User: The target is a TIGR01244 family sulfur transferase from Allosphingosinicella sp.

Target sequence: MVFFRELDPQVLVADAPMRGPDMAAAAARGVTLAINNRPDHEETGQWNSLDLEEAARAAGMDYVHIPVSKEFSEDKVAALTEALLKAEGRVLMFCASGTRSTYLWALAQAKAGESPEALDRSAKRAGYSLGPLMNWLRRAGAAPE

Starting minibinder sequence: MSETFKVSILFKDPFGRPVARLVAEDVDVEEAVRLIREYAAKGPIYVKIRSVSEEGESIANMYVSPDGARLRSGEERSAAREAALEVIEELKR

Predicted starting complex, target first:
Amino acid sequence: MVFFRELDPQVLVADAPMRGPDMAAAAARGVTLAINNRPDHEETGQWNSLDLEEAARAAGMDYVHIPVSKEFSEDKVAALTEALLKAEGRVLMFCASGTRSTYLWALAQAKAGESPEALDRSAKRAGYSLGPLMNWLRRAGAAPE
Amino acid sequence: MSETFKVSILFKDPFGRPVARLVAEDVDVEEAVRLIREYAAKGPIYVKIRSVSEEGESIANMYVSPDGARLRSGEERSAAREAALEVIEELKR
């Protein structure tokens, strides 16, 4: 069973892999956009992006696939940043455990100028630690663009 | 006590790339309007207003262009939504 964790009032993260039937529960939480951060074919029996998109749209949500694995490229951070600011409701982010989604969220917010320490407090309330990422978050906030 | 807000703006840099920036951390609506006008003078922007209250945090998003401003998201009766609506009204002047 997947549980939705609140990173902030707009953004929820799933703490387990999403399956098609889980999209209705997200919609009931006010989610209007599902962001899949999990690359296809990571695990046997995994729901692929095409099937998850169909399920999200059947539940009345928009869908974006921004897959991240080991690298968090600037293009992925920028895509998330635009999606969050343009969203017309709550956003659900998901990967396998929610950790990569939380990291991408934190990088986007830190690049925009949010405090890494405040982001870590918010992530910890949702059950995630940004400890491994803190130096990167500080550099992202200091770097031009 | 007076409500204060964080304001973040998505705008385009001189090369046309999207940039998000936290431009204010403890401003009231009047200060937020001044900042939003300054950025909107350079082109259409998306704005996020975030507040913290005794009941928690709230977020509202809005779009500002030369043709006007409109609310995009915000929980009903939240401090952030109410602030965003006030900003929209002030931008009409």

All structures and outcomes here are computed predictions, untested by experiment.

The binder's Ser73 rests against the target's Glu88. What does S73D do to the strength of the complex?

Model: It is predicted to weaken it greatly, so the starting design remains the baseline. No reliable binding arrangement emerges. Serine may fit this target loop particularly well, whereas aspartate adds bulk and a negative charge beside Glu88.

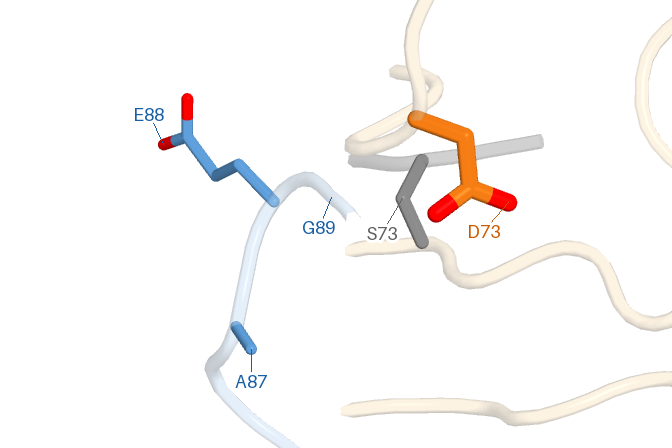
S73D near target Ala87, Glu88 and Gly89, with the old side chain gray, the new one orange and target residues blue. Only one of the repeated predictions is pictured each time, with dashes for its possible hydrogen bonds; some don't hold up in repeat predictions, and the text doesn't count them.

User: Binder Asn61 only grazes target Gln10, Leu84, Leu85 and Ala87. Does N61R sacrifice binding strength?

Model: Yes, a great deal of predicted strength is lost, and the variant cannot be placed on the target with confidence. Arginine is probably too long for the space among those residues.

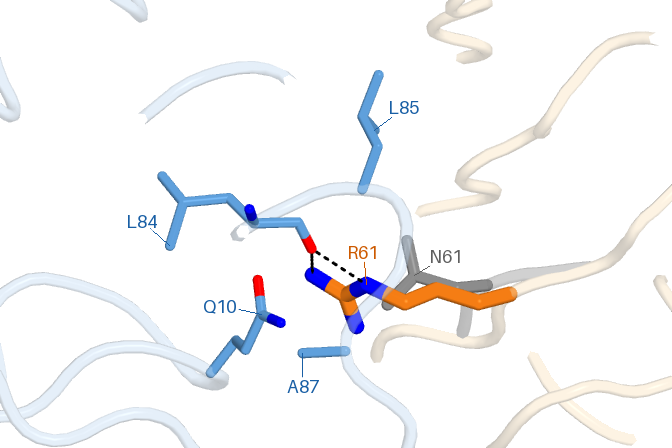
N61R with target Gln10, Leu84, Leu85 and Ala87.

User: Binder Glu57 lies against Pro9 in a target loop. Should E57K be avoided?

Model: Yes, predicted binding drops. Lys57 hardly meets Pro9, and binder Leu10 loses its packing against target Glu82. New salt bridges from binder Arg17 and Arg50 to target Glu74 and Glu114, respectively, do not compensate. Reversing the charge may shift how the binder sits.

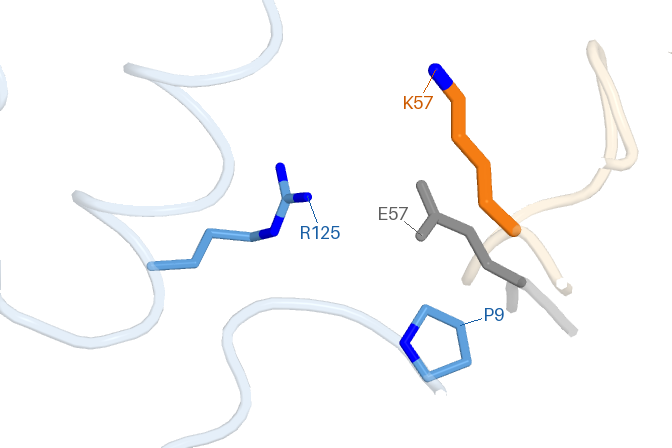
E57K with target Pro9 and Arg125.

User: Leu10, on the binder's first strand, sits against Glu82 and Leu85 of a target helix. Is this binder improved by L10R?

Model: It appears not; predicted binding worsens sharply, with no dependable model of the complex. Leucine likely provides a nonpolar cover for Leu85 that a long, charged arginine cannot reproduce.

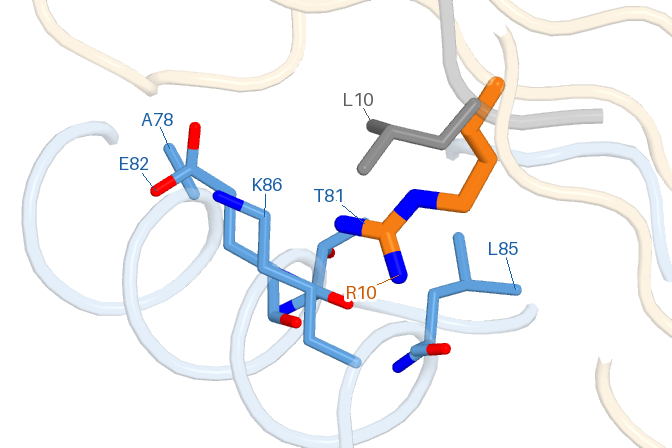
L10R laid onto the earlier design's pose, with target Ala78, Thr81, Glu82, Leu85 and Lys86.

User: E57N puts a neutral amide where binder Glu57 meets target Pro9. Does it favour binding or disfavour it?

Model: It disfavours it in the predictions. Asn57 only brushes Pro9. As with lysine, binder Arg50 gains a salt bridge to target Glu114 while binder Leu10 comes off target Glu82. Both replacements loosen the Pro9 contact, suggesting that glutamate helps seat this edge.

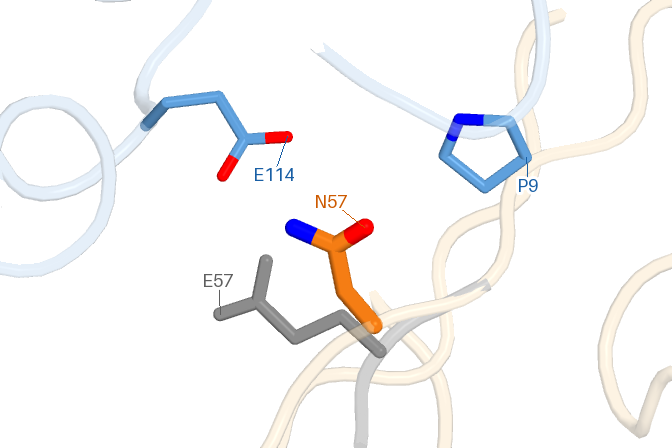
E57N with target Pro9 and Glu114, the old binder laid onto the new pose.

User: Arg70, on the binder's fifth strand, has no lasting contact with the target. What does R70E do to the strength of the complex?

Model: It strengthens the modelled complex, and this variant becomes the baseline. Glu70 makes no steady contact either, but binder Arg50 gains a salt bridge to target Glu114, and binder Asn61 a hydrogen bond to the backbone of target Leu84. The benefit seems indirect, perhaps from a changed charge balance that lets the binder settle better.

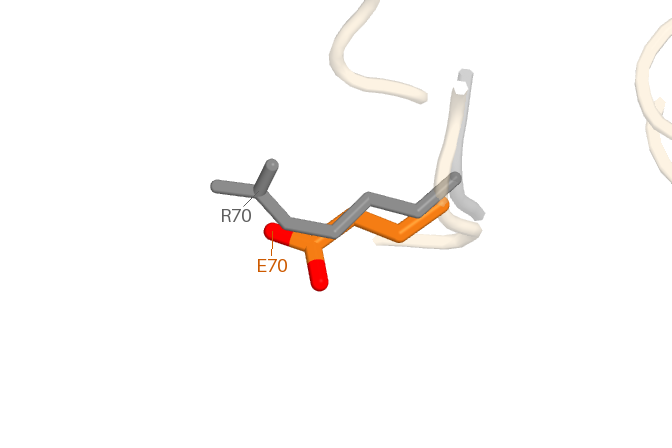
R70E, with no target residue close enough to draw.

User: Glu54, in a binder loop, also lacks a steady partner on the target. Does E54D sacrifice binding strength?

Model: No, predicted strength is about the same, and the edit is not carried forward. Asp54 stays out of the interface too, so shortening the side chain while keeping its charge presumably matters little.

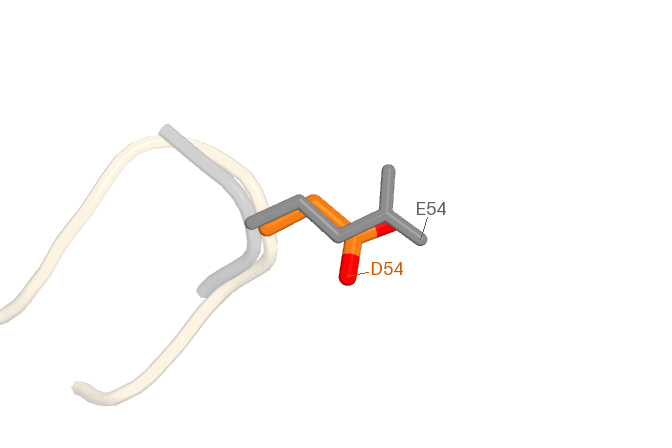
E54D, with no target residue near enough to show.

User: Ala20, on the binder's second strand, just reaches target Thr81, Leu85, Lys111 and Ala112. Should A20L be avoided?

Model: No, it boosts predicted binding and joins R70E in the baseline. Leu20 nestles against Thr81, Leu85 and Ala112, probably filling a largely nonpolar gap that alanine leaves open. Elsewhere, binder Lys12 gains a salt bridge to target Glu82, while binder Leu22 loses its packing against target Gly113.

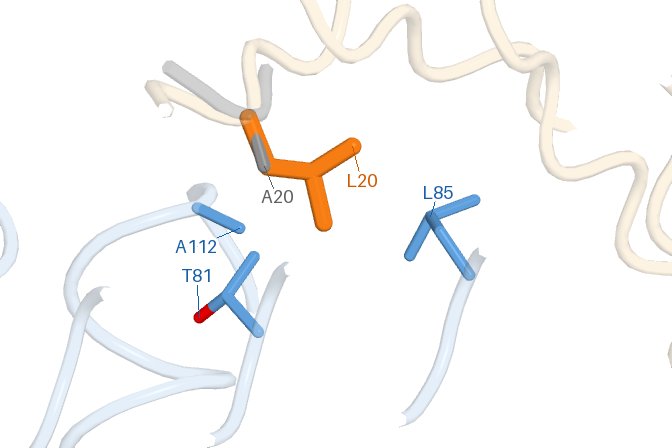
A20L with target Thr81, Leu85 and Ala112.

User: Tyr46, on the binder's third strand, lies across target Leu85 and Lys86. Is this binder improved by Y46V?

Model: It appears not; computed binding is far worse, and no convincing bound arrangement is found. Valine is nonpolar, but likely too short to replace the broad surface of the aromatic ring.

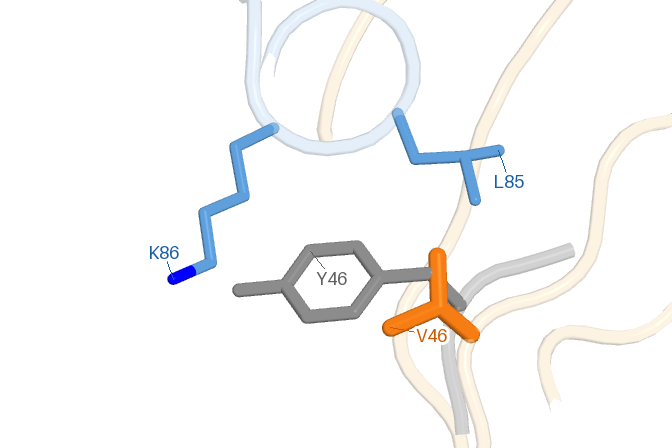
Y46V with target Leu85 and Lys86.

User: Binder Leu20 now contacts target Thr81, Leu85 and Ala112. Does L20V favour binding or disfavour it?

Model: It strongly disfavours predicted binding, so leucine stays. Val20 meets the same residues, and binder Leu22 even regains target Gly113, so the contacts do not explain the loss. Since alanine also trails leucine, the longer side chain may simply fill the space better.

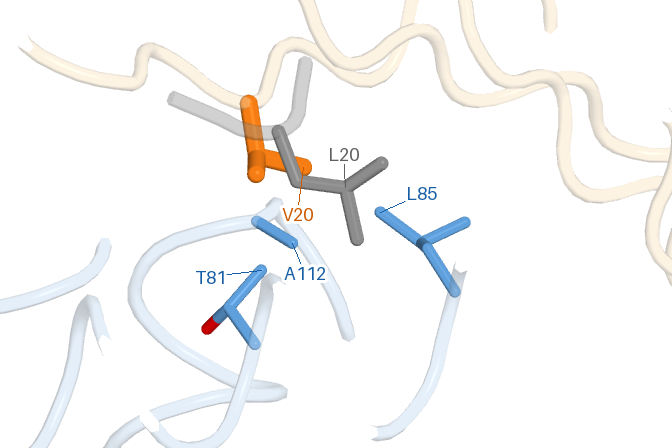
L20V with target Thr81, Leu85 and Ala112.

User: Y46N swaps the binder's ring over target Leu85 and Lys86 for a small amide. What does it do to the strength of the complex?

Model: It weakens the modelled complex severely. Asn46 only skims Leu85. Binder Leu10 and Lys12 lose their contacts with target Glu82, and binder Leu20 loses target Thr81, while binder Val19 and Arg21 pick up target Lys111 and Glu145, respectively. With valine also faring badly, tyrosine's large ring seems to hold the binder in register.

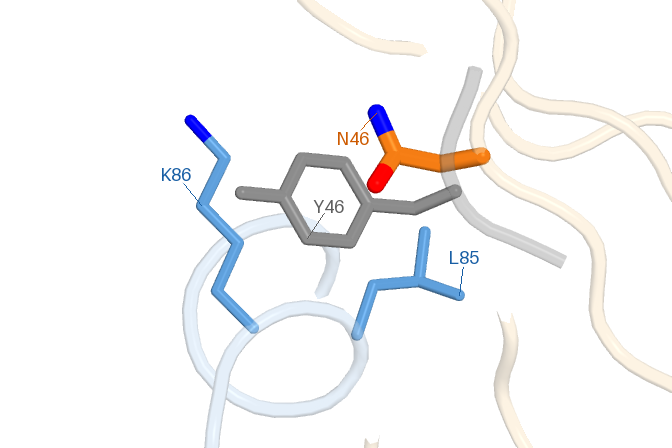
Y46N with target Leu85 and Lys86.

User: In the current baseline, binder Asn61 hydrogen-bonds to target Gln10 and the Leu84 backbone, and leans on Leu85. Does N61R sacrifice binding strength in this setting?

Model: Yes, the predicted loss is again large, with no trustworthy placement of the binder. A compact amide can both donate and accept hydrogen bonds here, whereas arginine probably crowds the site.

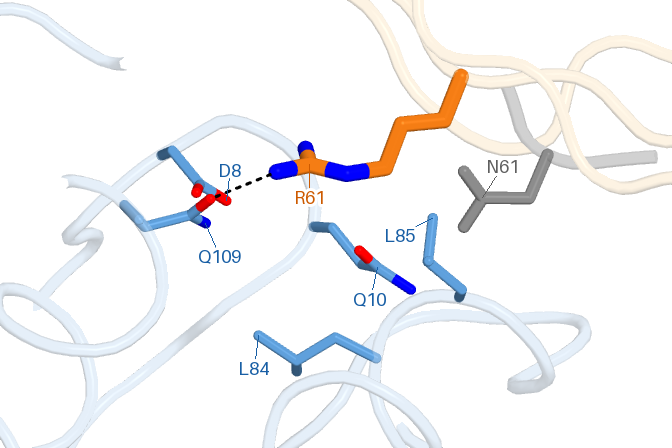
N61R with target Asp8, Gln10, Leu84, Leu85 and Gln109.

User: Binder Arg50 forms a salt bridge with target Glu114. Should R50I be avoided?

Model: Yes, binding is expected to drop. Ile50 scarcely reaches Glu114, and the salt bridge is gone. That is the likely cause, since a short nonpolar side chain offers little to a carboxylate.

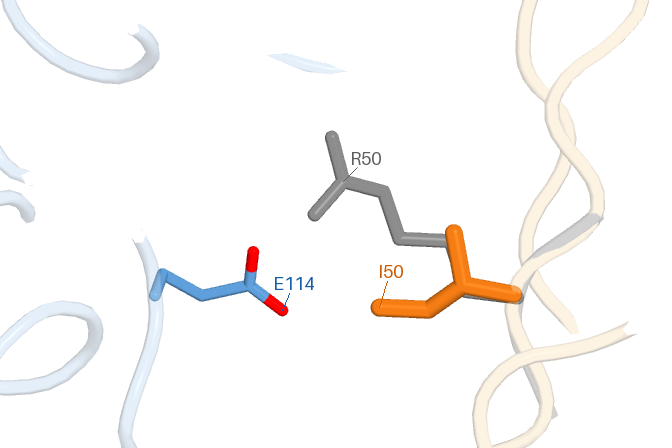
R50I with target Glu114.

User: Binder Ser73 now sits against target Glu88 and Gly89. Is this binder improved by S73G?

Model: It appears not; modelled binding falls steeply. Gly73 makes a backbone-to-backbone hydrogen bond with target Ala87, but binder Leu10 and Leu20 lose their packing against target Glu82 and Thr81, respectively. Together with the aspartate result, this suggests that serine's small side chain sets a spacing that suits the rest of the interface.

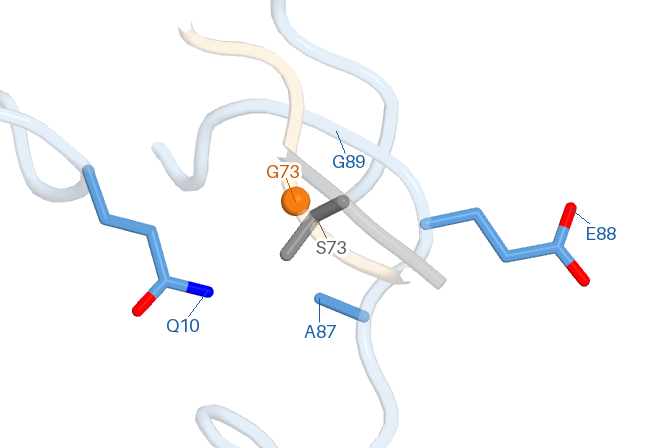
S73G with target Gln10, Ala87, Glu88 and Gly89.

User: Ser58, on the binder's fourth strand, has only a glancing contact with target Pro9. Does S58M favour binding or disfavour it?

Model: It heavily disfavours it in the predictions, leaving the binder's position uncertain. There are no new contacts to explain why, though methionine's bulk might disturb the strand where binder Glu57 and Ile59 meet Pro9.

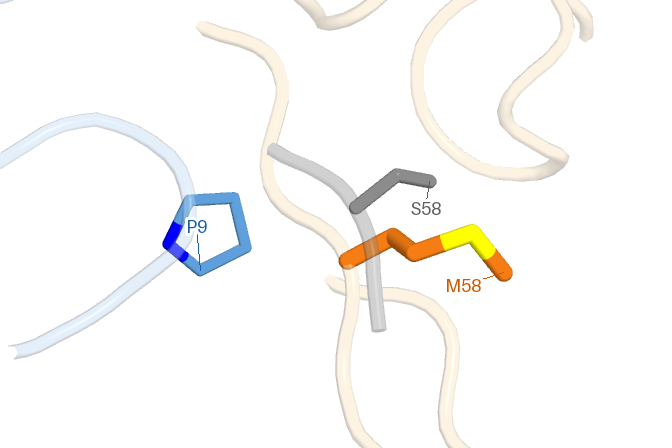
S58M with target Pro9.

User: Binder Pro18 rests on target Ala78 and Glu82. What does P18G do to the strength of the complex?

Model: Nothing notable is predicted, and the baseline keeps proline. Gly18 only grazes those residues, binder Leu20 loses target Thr81, and binder Lys12 comes near the like-charged target Lys86. These changes look unfavourable, so the contacts do not explain the tolerance; proline's packing may contribute little.

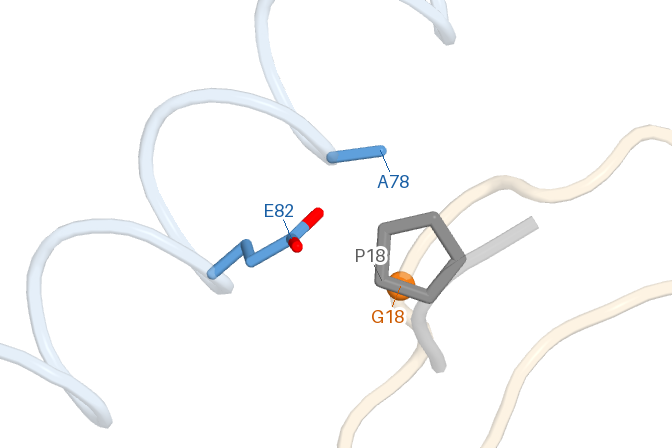
P18G with target Ala78 and Glu82.

User: E57D shortens binder Glu57, which lies against target Pro9, while keeping its charge. Does it sacrifice binding strength?

Model: Yes, computed strength is lost. Asp57 makes only faint contact with Pro9, as lysine and asparagine do. Negative charge alone seems insufficient, and the position probably needs glutamate's combination of reach and charge.

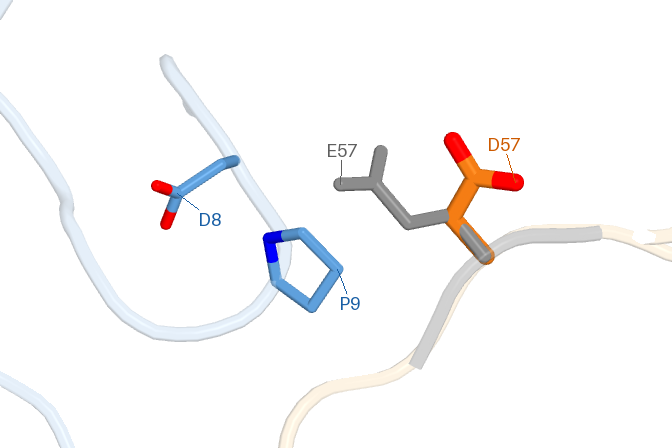
E57D with target Asp8 and Pro9.

User: Lys48, on the binder's third strand, hydrogen-bonds to target Gln109. Should K48R be avoided?

Model: No, it boosts predicted binding and enters the baseline. Arg48 keeps the bond to Gln109, adds one to target Gln10 and presses against target Leu85. Its broad guanidinium group retains the positive charge and can donate hydrogen bonds in several directions, which likely lets it link both glutamines.

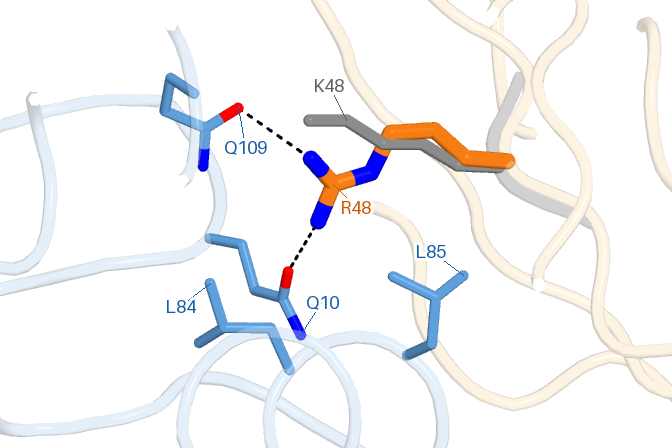
K48R with target Gln10, Leu84, Leu85 and Gln109.

User: Which design is best overall?

Model: The one carrying A20L/K48R/R70E. It is predicted to bind far better than the starting design, and its interface is modelled with confidence.

Final sequence: MSETFKVSILFKDPFGRPVLRLVAEDVDVEEAVRLIREYAAKGPIYVRIRSVSEEGESIANMYVSPDGAELRSGEERSAAREAALEVIEELKR

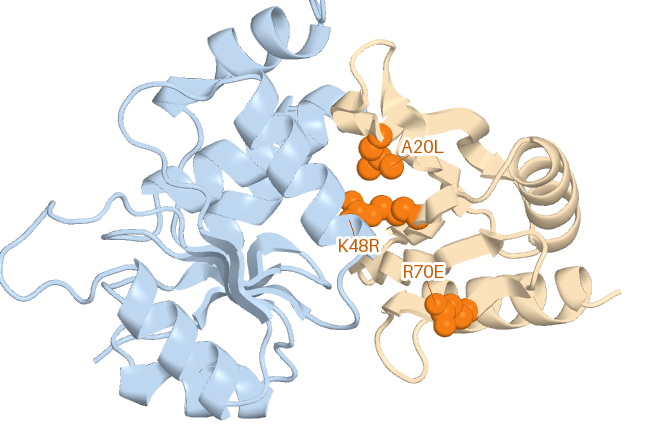
The whole final complex, with the target pale blue, the binder pale orange and the A20L/K48R/R70E side chains as orange spheres.

User: What does this target want from a binder?

Model: The predictions favour sizeable nonpolar or aromatic side chains around target Leu85: leucine at binder positions 10 and 20, and tyrosine at 46. Beside that patch they favour well-fitted hydrogen bonding, with binder Arg48 linking target Gln10 and Gln109, and the compact binder Asn61 reaching target Gln10 and the Leu84 backbone.

Around the edge, the modelled binder meets acidic residues with positive ones. Its Arg50 and Lys6 pair with target Glu114, its Arg72 with target Glu88 and its Arg17 with target Asp75, although only Arg50 is probed by an edit. The predictions also prefer binder Glu57 against target Pro9, binder Ser73 against the target loop at Gly89, and glutamate over arginine at binder position 70, despite its lack of direct contact.

They argue against shrinking binder residues 20 or 46, putting arginine at 10 or 61, placing methionine at 58, or trading Arg50 for isoleucine. They likewise disfavour lysine, asparagine or aspartate at 57, and aspartate or glycine at 73.